Q: What surface does the binder cover on this target, a Fur-family zinc uptake regulator from Alphaproteobacteria?

The target sequence is MMSVFAHHTHDFASDPDAALAAADAFFQKTGVRFTPLRRRVFEIILRAGKPIGAYDILERLRDHGKIAAPISVYRVLDFLIEQRFVHRLATINAYMACVTPEDPHAAQFLICQTCGSVTEISDPAIDKAIAEGAKSANFRVAYPLVEIMGVCADCARKTD

The starting binder is MKLTEAELQEIEQFFDDIMEELYEGYKRYKKRNGKGSPEAERFMDEIMRALEEAWERIEEENQ

Predicted starting complex, target first:
Amino acid sequence: MMSVFAHHTHDFASDPDAALAAADAFFQKTGVRFTPLRRRVFEIILRAGKPIGAYDILERLRDHGKIAAPISVYRVLDFLIEQRFVHRLATINAYMACVTPEDPHAAQFLICQTCGSVTEISDPAIDKAIAEGAKSANFRVAYPLVEIMGVCADCARKTD
Amino acid sequence: MKLTEAELQEIEQFFDDIMEELYEGYKRYKKRNGKGSPEAERFMDEIMRALEEAWERIEEENQ
């Protein structure tokens, strides 16, 4: 268990245009319709630079003069999650992008209770533990989503 | 007995009207207080999702 801890901070703003182009290509290849609303909601999530709540998504859609019905937006969010382009972080009631739709990975999210920062990690030891635990219960994992609440290093230093 | 297209459309509008009022209610809360509330926003989002899921079940059952 002393392997180097794999740590990836998900940079939601690093290349939203590339992520959108990849999504366009993916849906064209699979024949699944990537409607303008689906694309726009995904773009909003990508450009947010941090996890974003559904209310803020609705606000941003309406700021651009197009009024999307709330029921349609929630259907779009469900679509994006089903396609594994978006994760819903239930603990903080927010959405964030997953940029590897063709190769879904087990992601673990470290959520700072003080500042709300989110760090995505992908530790094989955690994946293995989940698989072994599920196997012992005869449970077939579809895909795990792990949310871990705590205090980030920056906030821990400030409270010392 | 299955619902007609017109009946389904009216029920969908009913759900959307409720969701719109919830959104506007939270918007007024934010304006009145100068900021949001994570707890109030979570509650709103949970209700919104439950409404959308209920509508999906109605659509599926009517197929």

A: Its two helices lie across the target's helices bearing Tyr55 to Arg62 and Pro70 to Asp78, reaching Arg88 and Asn93 on nearby strands. All structures and binding effects here are computed, not observed.

Q: Taking that binder as the working design, does p.Glu59Tyr sacrifice binding strength?

A: Yes, predicted strength falls sharply. The binder's Glu59 forms a salt bridge with target Arg75, which neutral tyrosine cannot replace. Losing it may be why no reliable pose emerges.

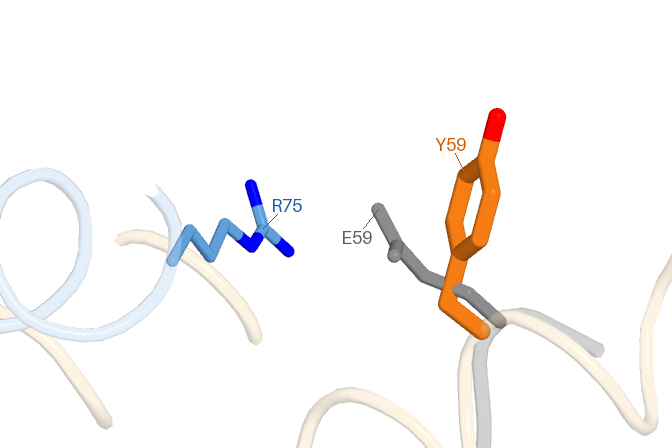
Binder p.Glu59Tyr, overlaid on the earlier pose near Arg75, with the old side chain gray, the new orange and target residues blue. Dashes in these pictures mark polar contacts in a single prediction; a bond that most other predictions lack is treated as absent in the text.

Q: Does the p.Lys27Arg+p.Glu41Gln+p.Glu59Phe design retain less affinity?

A: Yes, far less is predicted. Gln41 gains a hydrogen bond to target Asp56, but Arg27 loses lysine's salt bridge to the target's Glu59 and only grazes its Tyr55. Phe59 gives up the bridge to target Arg75. No single mutation can be blamed.

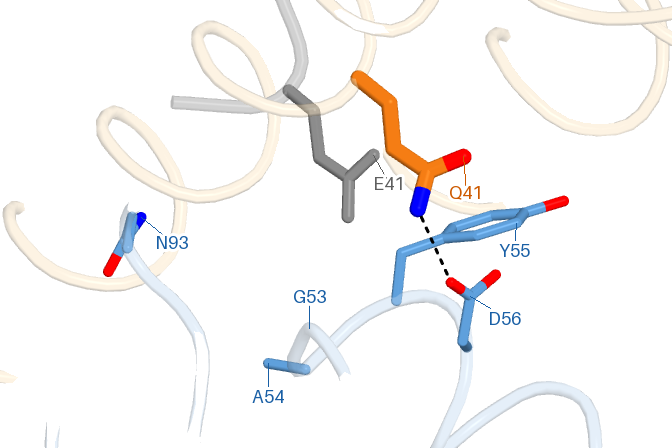
Binder p.Glu41Gln near target Tyr55 and Asp56.

Q: Will p.Glu24Asp+p.Lys27Met+p.Asp45Glu let the binder engage more strongly?

A: No, much less strongly in the model, with no dependable pose. The original residues form salt bridges with target Arg62, Glu59 and Arg88, respectively. Resizing the acids and removing lysine's charge could upset any of them.

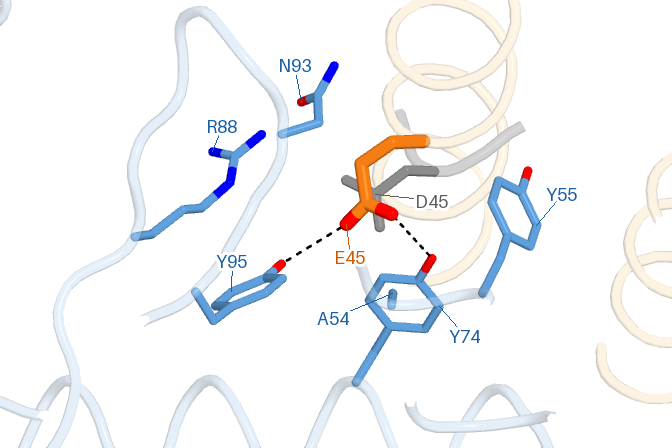
Binder p.Asp45Glu near target Tyr74, Arg88 and Asn93.

Q: Does p.Asp16Glu+p.Asp45Ser+p.Arg49Pro improve affinity?

A: No, predicted affinity drops steeply, and the placement is uncertain. Originally, Asp16 hydrogen-bonds to the backbone of target Ile71, while Asp45 and Arg49 contact target Tyr74 and Arg88. Proline may also distort the second helix.

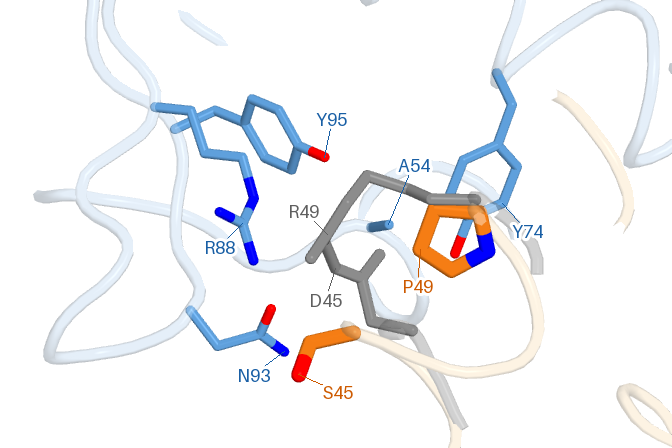
Binder p.Arg49Pro and p.Asp45Ser, overlaid on the earlier pose near target Tyr74 and Arg88.

Q: Does p.Asp45Thr alone sacrifice strength?

A: Yes, a great deal by prediction, leaving no trustworthy pose. Asp45 hydrogen-bonds to target Tyr74 and sits against Asn93 and Arg88. Threonine branches close to the backbone and may have the wrong shape for this polar site.

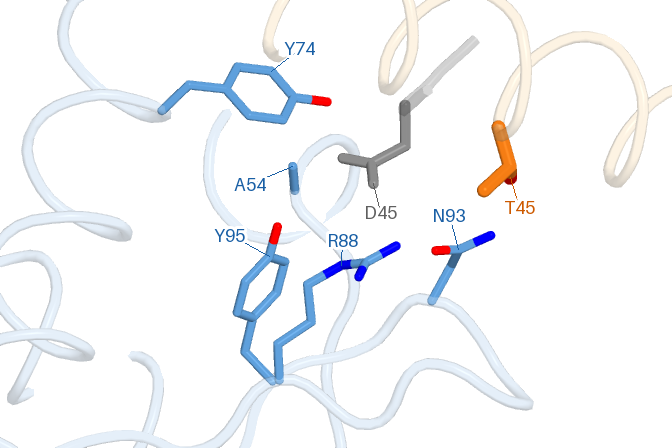
Binder p.Asp45Thr near target Tyr74, Arg88 and Asn93.

Q: Does the p.Met44Glu design retain less affinity?

A: Yes, much less is expected. Met44 rests against target Tyr55, whereas glutamate hardly reaches it, and binder Lys27 loses its salt bridge. A charge probably suits this aromatic surface poorly.

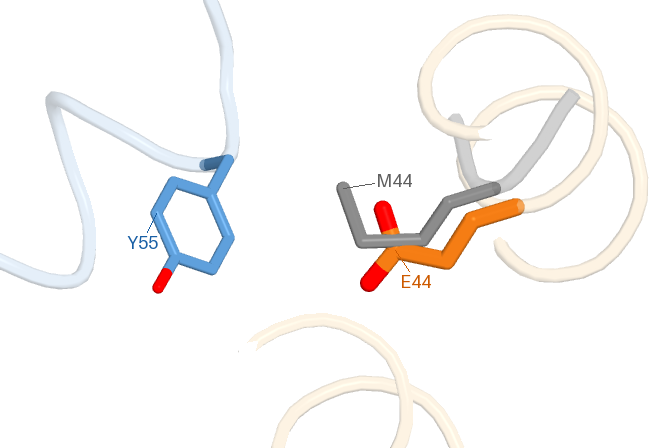
Binder p.Met44Glu beside target Tyr55.

Q: Will p.Glu52Tyr let the binder engage more strongly?

A: Yes, more strongly in the model. In the second helix, Glu52 pairs with target Arg75 but sits near the like-charged Asp78. Tyrosine hydrogen-bonds to Asp78 and lies against Ile71, Tyr74 and Arg75. Relieved repulsion and broader packing plausibly outweigh the lost salt bridge.

Elsewhere, binder Tyr23 loses its hydrogen bond and Glu24 its salt bridge, while Lys30 now pairs with target Glu59 and Asp45 bonds to the backbone of target Tyr55. This becomes the working design.

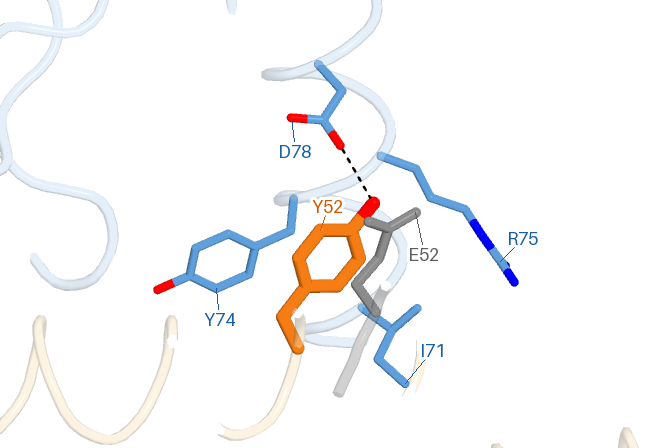
Binder p.Glu52Tyr among target Ile71, Tyr74, Arg75 and Asp78.

Q: Does adding p.Tyr23Phe improve affinity?

A: No, predicted affinity is steady. Either ring, projecting from the first helix, nestles against target Tyr55, Leu58, Glu59 and Arg62, so the hydroxyl seems dispensable. The working design is unchanged.

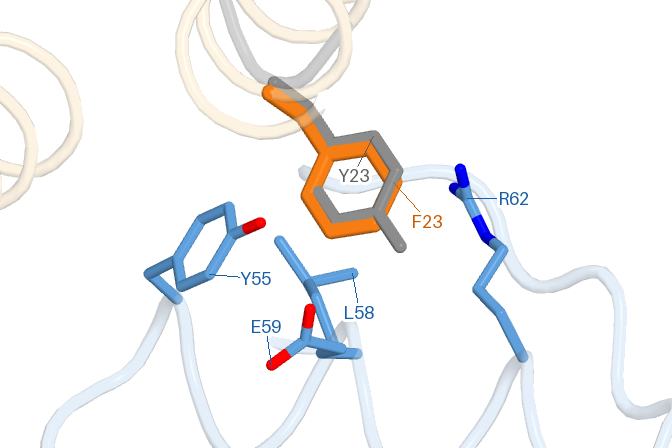
Binder p.Tyr23Phe against target Tyr55, Leu58, Glu59 and Arg62.

Q: Does p.Glu20Asp sacrifice strength?

A: No, computed strength is preserved. The shorter acid still pairs with target Arg62 and also touches Pro70, suggesting that either length serves. Without a gain, it is not kept.

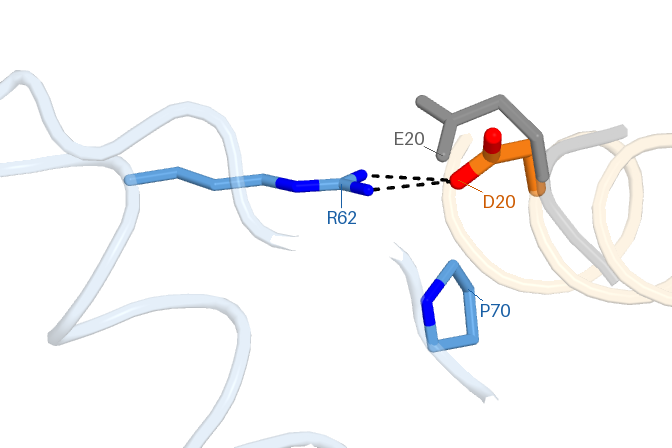
Binder p.Glu20Asp near target Arg62 and Pro70.

Q: Does the p.Asp16Phe+p.Glu41Asp+p.Met44Thr design retain less affinity?

A: Yes, far less is predicted. Phe16 touches target Ile71 but cannot make aspartate's hydrogen bond to its backbone. Asp41 loses contact with target Tyr55, and Thr44 only brushes that ring. Any of these losses could contribute.

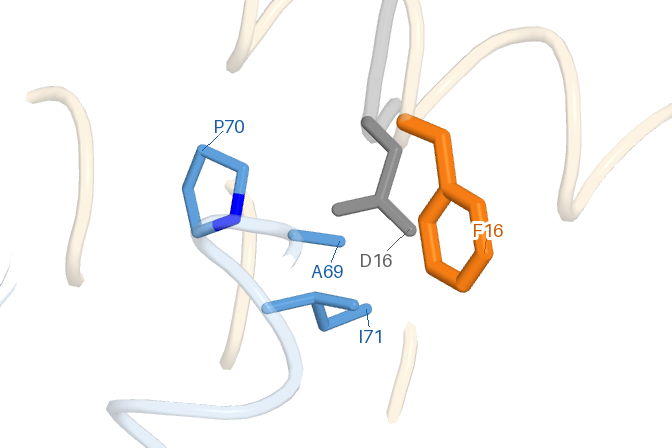
Binder p.Asp16Phe near target Pro70 and Ile71.

Q: Will p.Glu41Gln by itself let the binder engage more strongly?

A: No, about as strongly in the model. Glutamine stays against target Tyr55 and replaces a like-charge encounter with Asp56 by a hydrogen bond. The contacts do not explain the lack of benefit, and Glu41 stays.

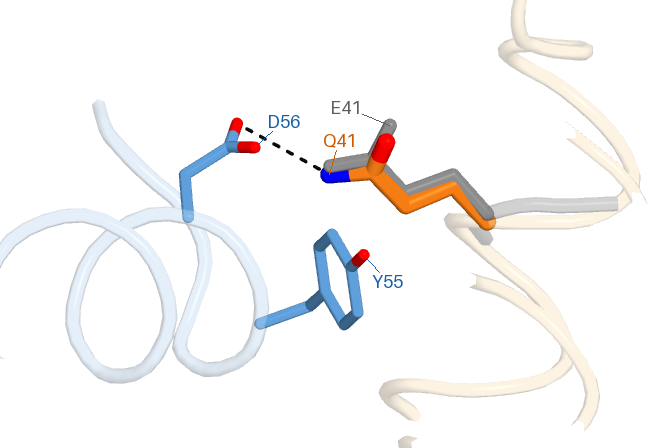
Binder p.Glu41Gln beside target Tyr55 and Asp56.

Q: Does p.Glu56Ser improve affinity?

A: No, expected affinity is steady. Serine removes a negative charge near target Asp78 but makes no lasting contact, so that repulsion is probably mild. The mutation is left out.

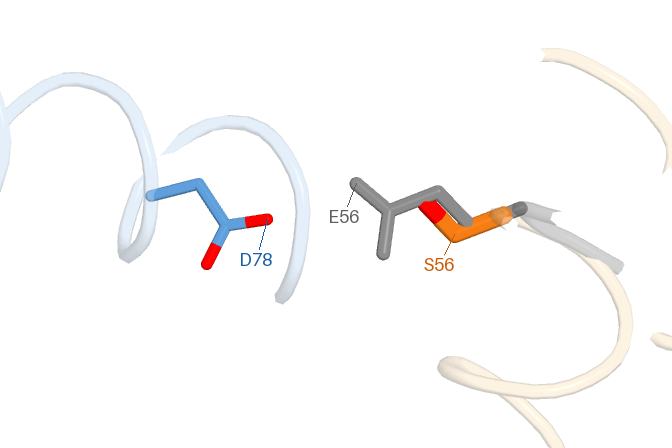
Binder p.Glu56Ser near target Asp78.

Q: Does p.Glu12Asp+p.Lys30Pro+p.Glu59Ala sacrifice strength?

A: Yes, the predicted loss is large. Asp12 keeps the salt bridge to target Arg75 but no longer touches Ile71. Ala59 loses its own link to Arg75, while Pro30 gives up the pairing with target Glu59 and may bend the first helix. Their effects cannot be separated.

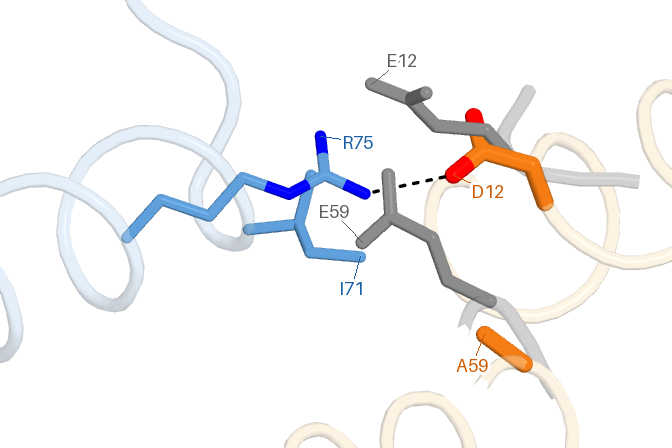
Binder p.Glu12Asp and p.Glu59Ala near target Ile71 and Arg75.

Q: Does the p.Met48Phe design retain less affinity?

A: No, about the same is predicted. Methionine contacts target Tyr74, and phenylalanine reaches Tyr55 too. However, binder Met19 slips off target Ile71 and Tyr52 off Arg75, perhaps offsetting the gain. Met48 stays.

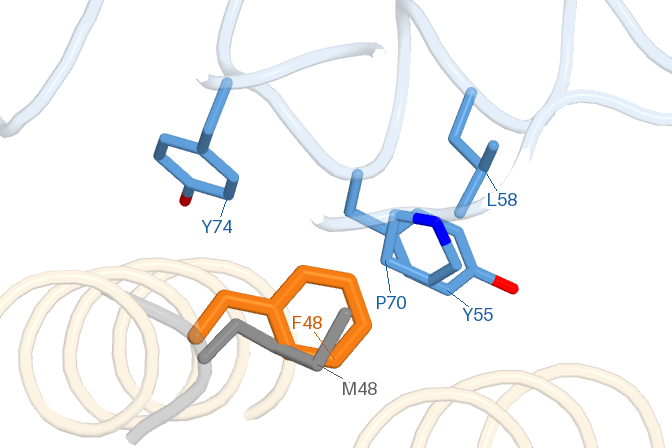
Binder p.Met48Phe near target Tyr55 and Tyr74.

Q: Will p.Tyr23Phe+p.Met44Val+p.Asp45Asn let the binder engage more strongly?

A: Yes, more strongly in the model. Phe23 keeps the ring's contacts, and nonpolar Val44 still meets target Tyr55. Asn45, shaped like aspartate but uncharged, preserves the hydrogen bonds to the Tyr55 backbone and Asn93, and adds contact with target Gly53.

Since p.Tyr23Phe alone makes little difference, the gain probably involves position 44, position 45 or the combination. All three join the working design.

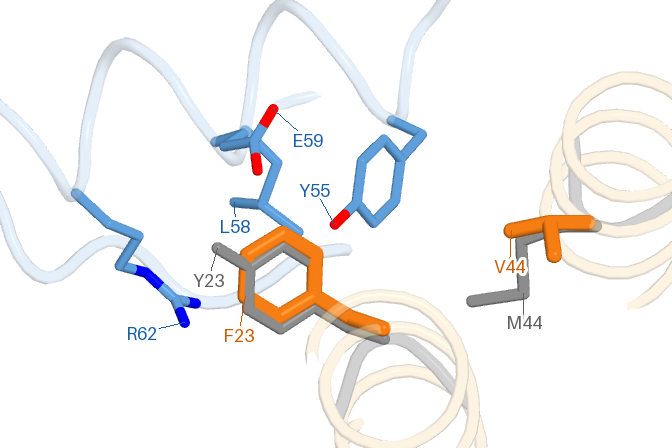
Binder p.Tyr23Phe and p.Met44Val near target Tyr55, Leu58, Glu59 and Arg62.

Q: Does p.Leu8Met+p.Asp16Asn+p.Tyr26Phe improve affinity?

A: No, computed affinity is steady. Neither residue at position 8 holds contact with the target. Asn16 keeps the hydrogen bond to the backbone of target Ile71, and Phe26 stays against target Tyr55, so the essential chemistry seems intact. These mutations are not carried forward.

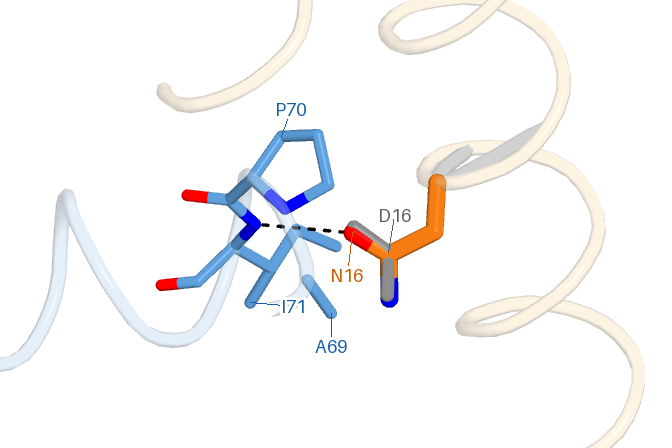
Binder p.Asp16Asn near target Pro70 and Ile71.

Q: Which design is best overall?

A: The one carrying p.Tyr23Phe+p.Met44Val+p.Asp45Asn+p.Glu52Tyr. It has a confidently modelled interface and is predicted to bind far better than the start.

Its sequence is MKLTEAELQEIEQFFDDIMEELFEGYKRYKKRNGKGSPEAERFVNEIMRALYEAWERIEEENQ

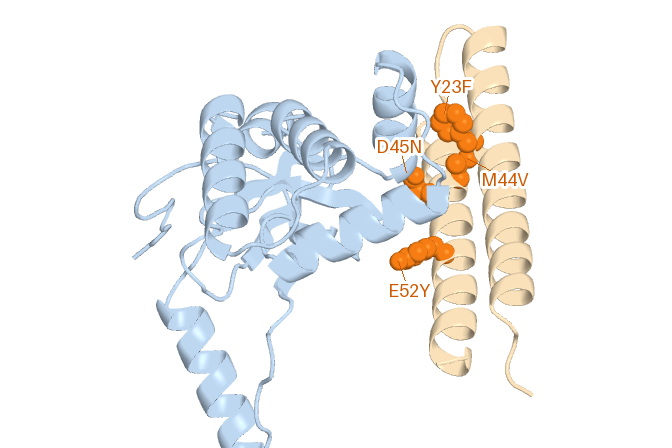
The final complex, with the target pale blue, the binder pale orange and side chains that differ from the start as orange spheres.

Q: What does this target want from a binder?

A: The predictions favor covering its Tyr55, Pro70, Ile71 and Tyr74 with nonpolar surface. On the binder, that means aromatic rings at 23 and 26 and hydrophobic side chains at 19, 44 and 48. Tyrosine at 52, which both packs and hydrogen-bonds to target Asp78, is the only mutation that helps on its own.

Around that core, they favor aspartate or asparagine at binder positions 16 and 45 to bond with the target's backbone. The best design also keeps acids at 12 and 59 facing target Arg75, an acid at 20 facing Arg62, and Lys30 facing target Glu59.

They disfavor tyrosine in place of binder Glu59, glutamate at 44 and threonine at 45. Other replacements at 59 and prolines within the helices also look risky, though they appear only alongside other mutations.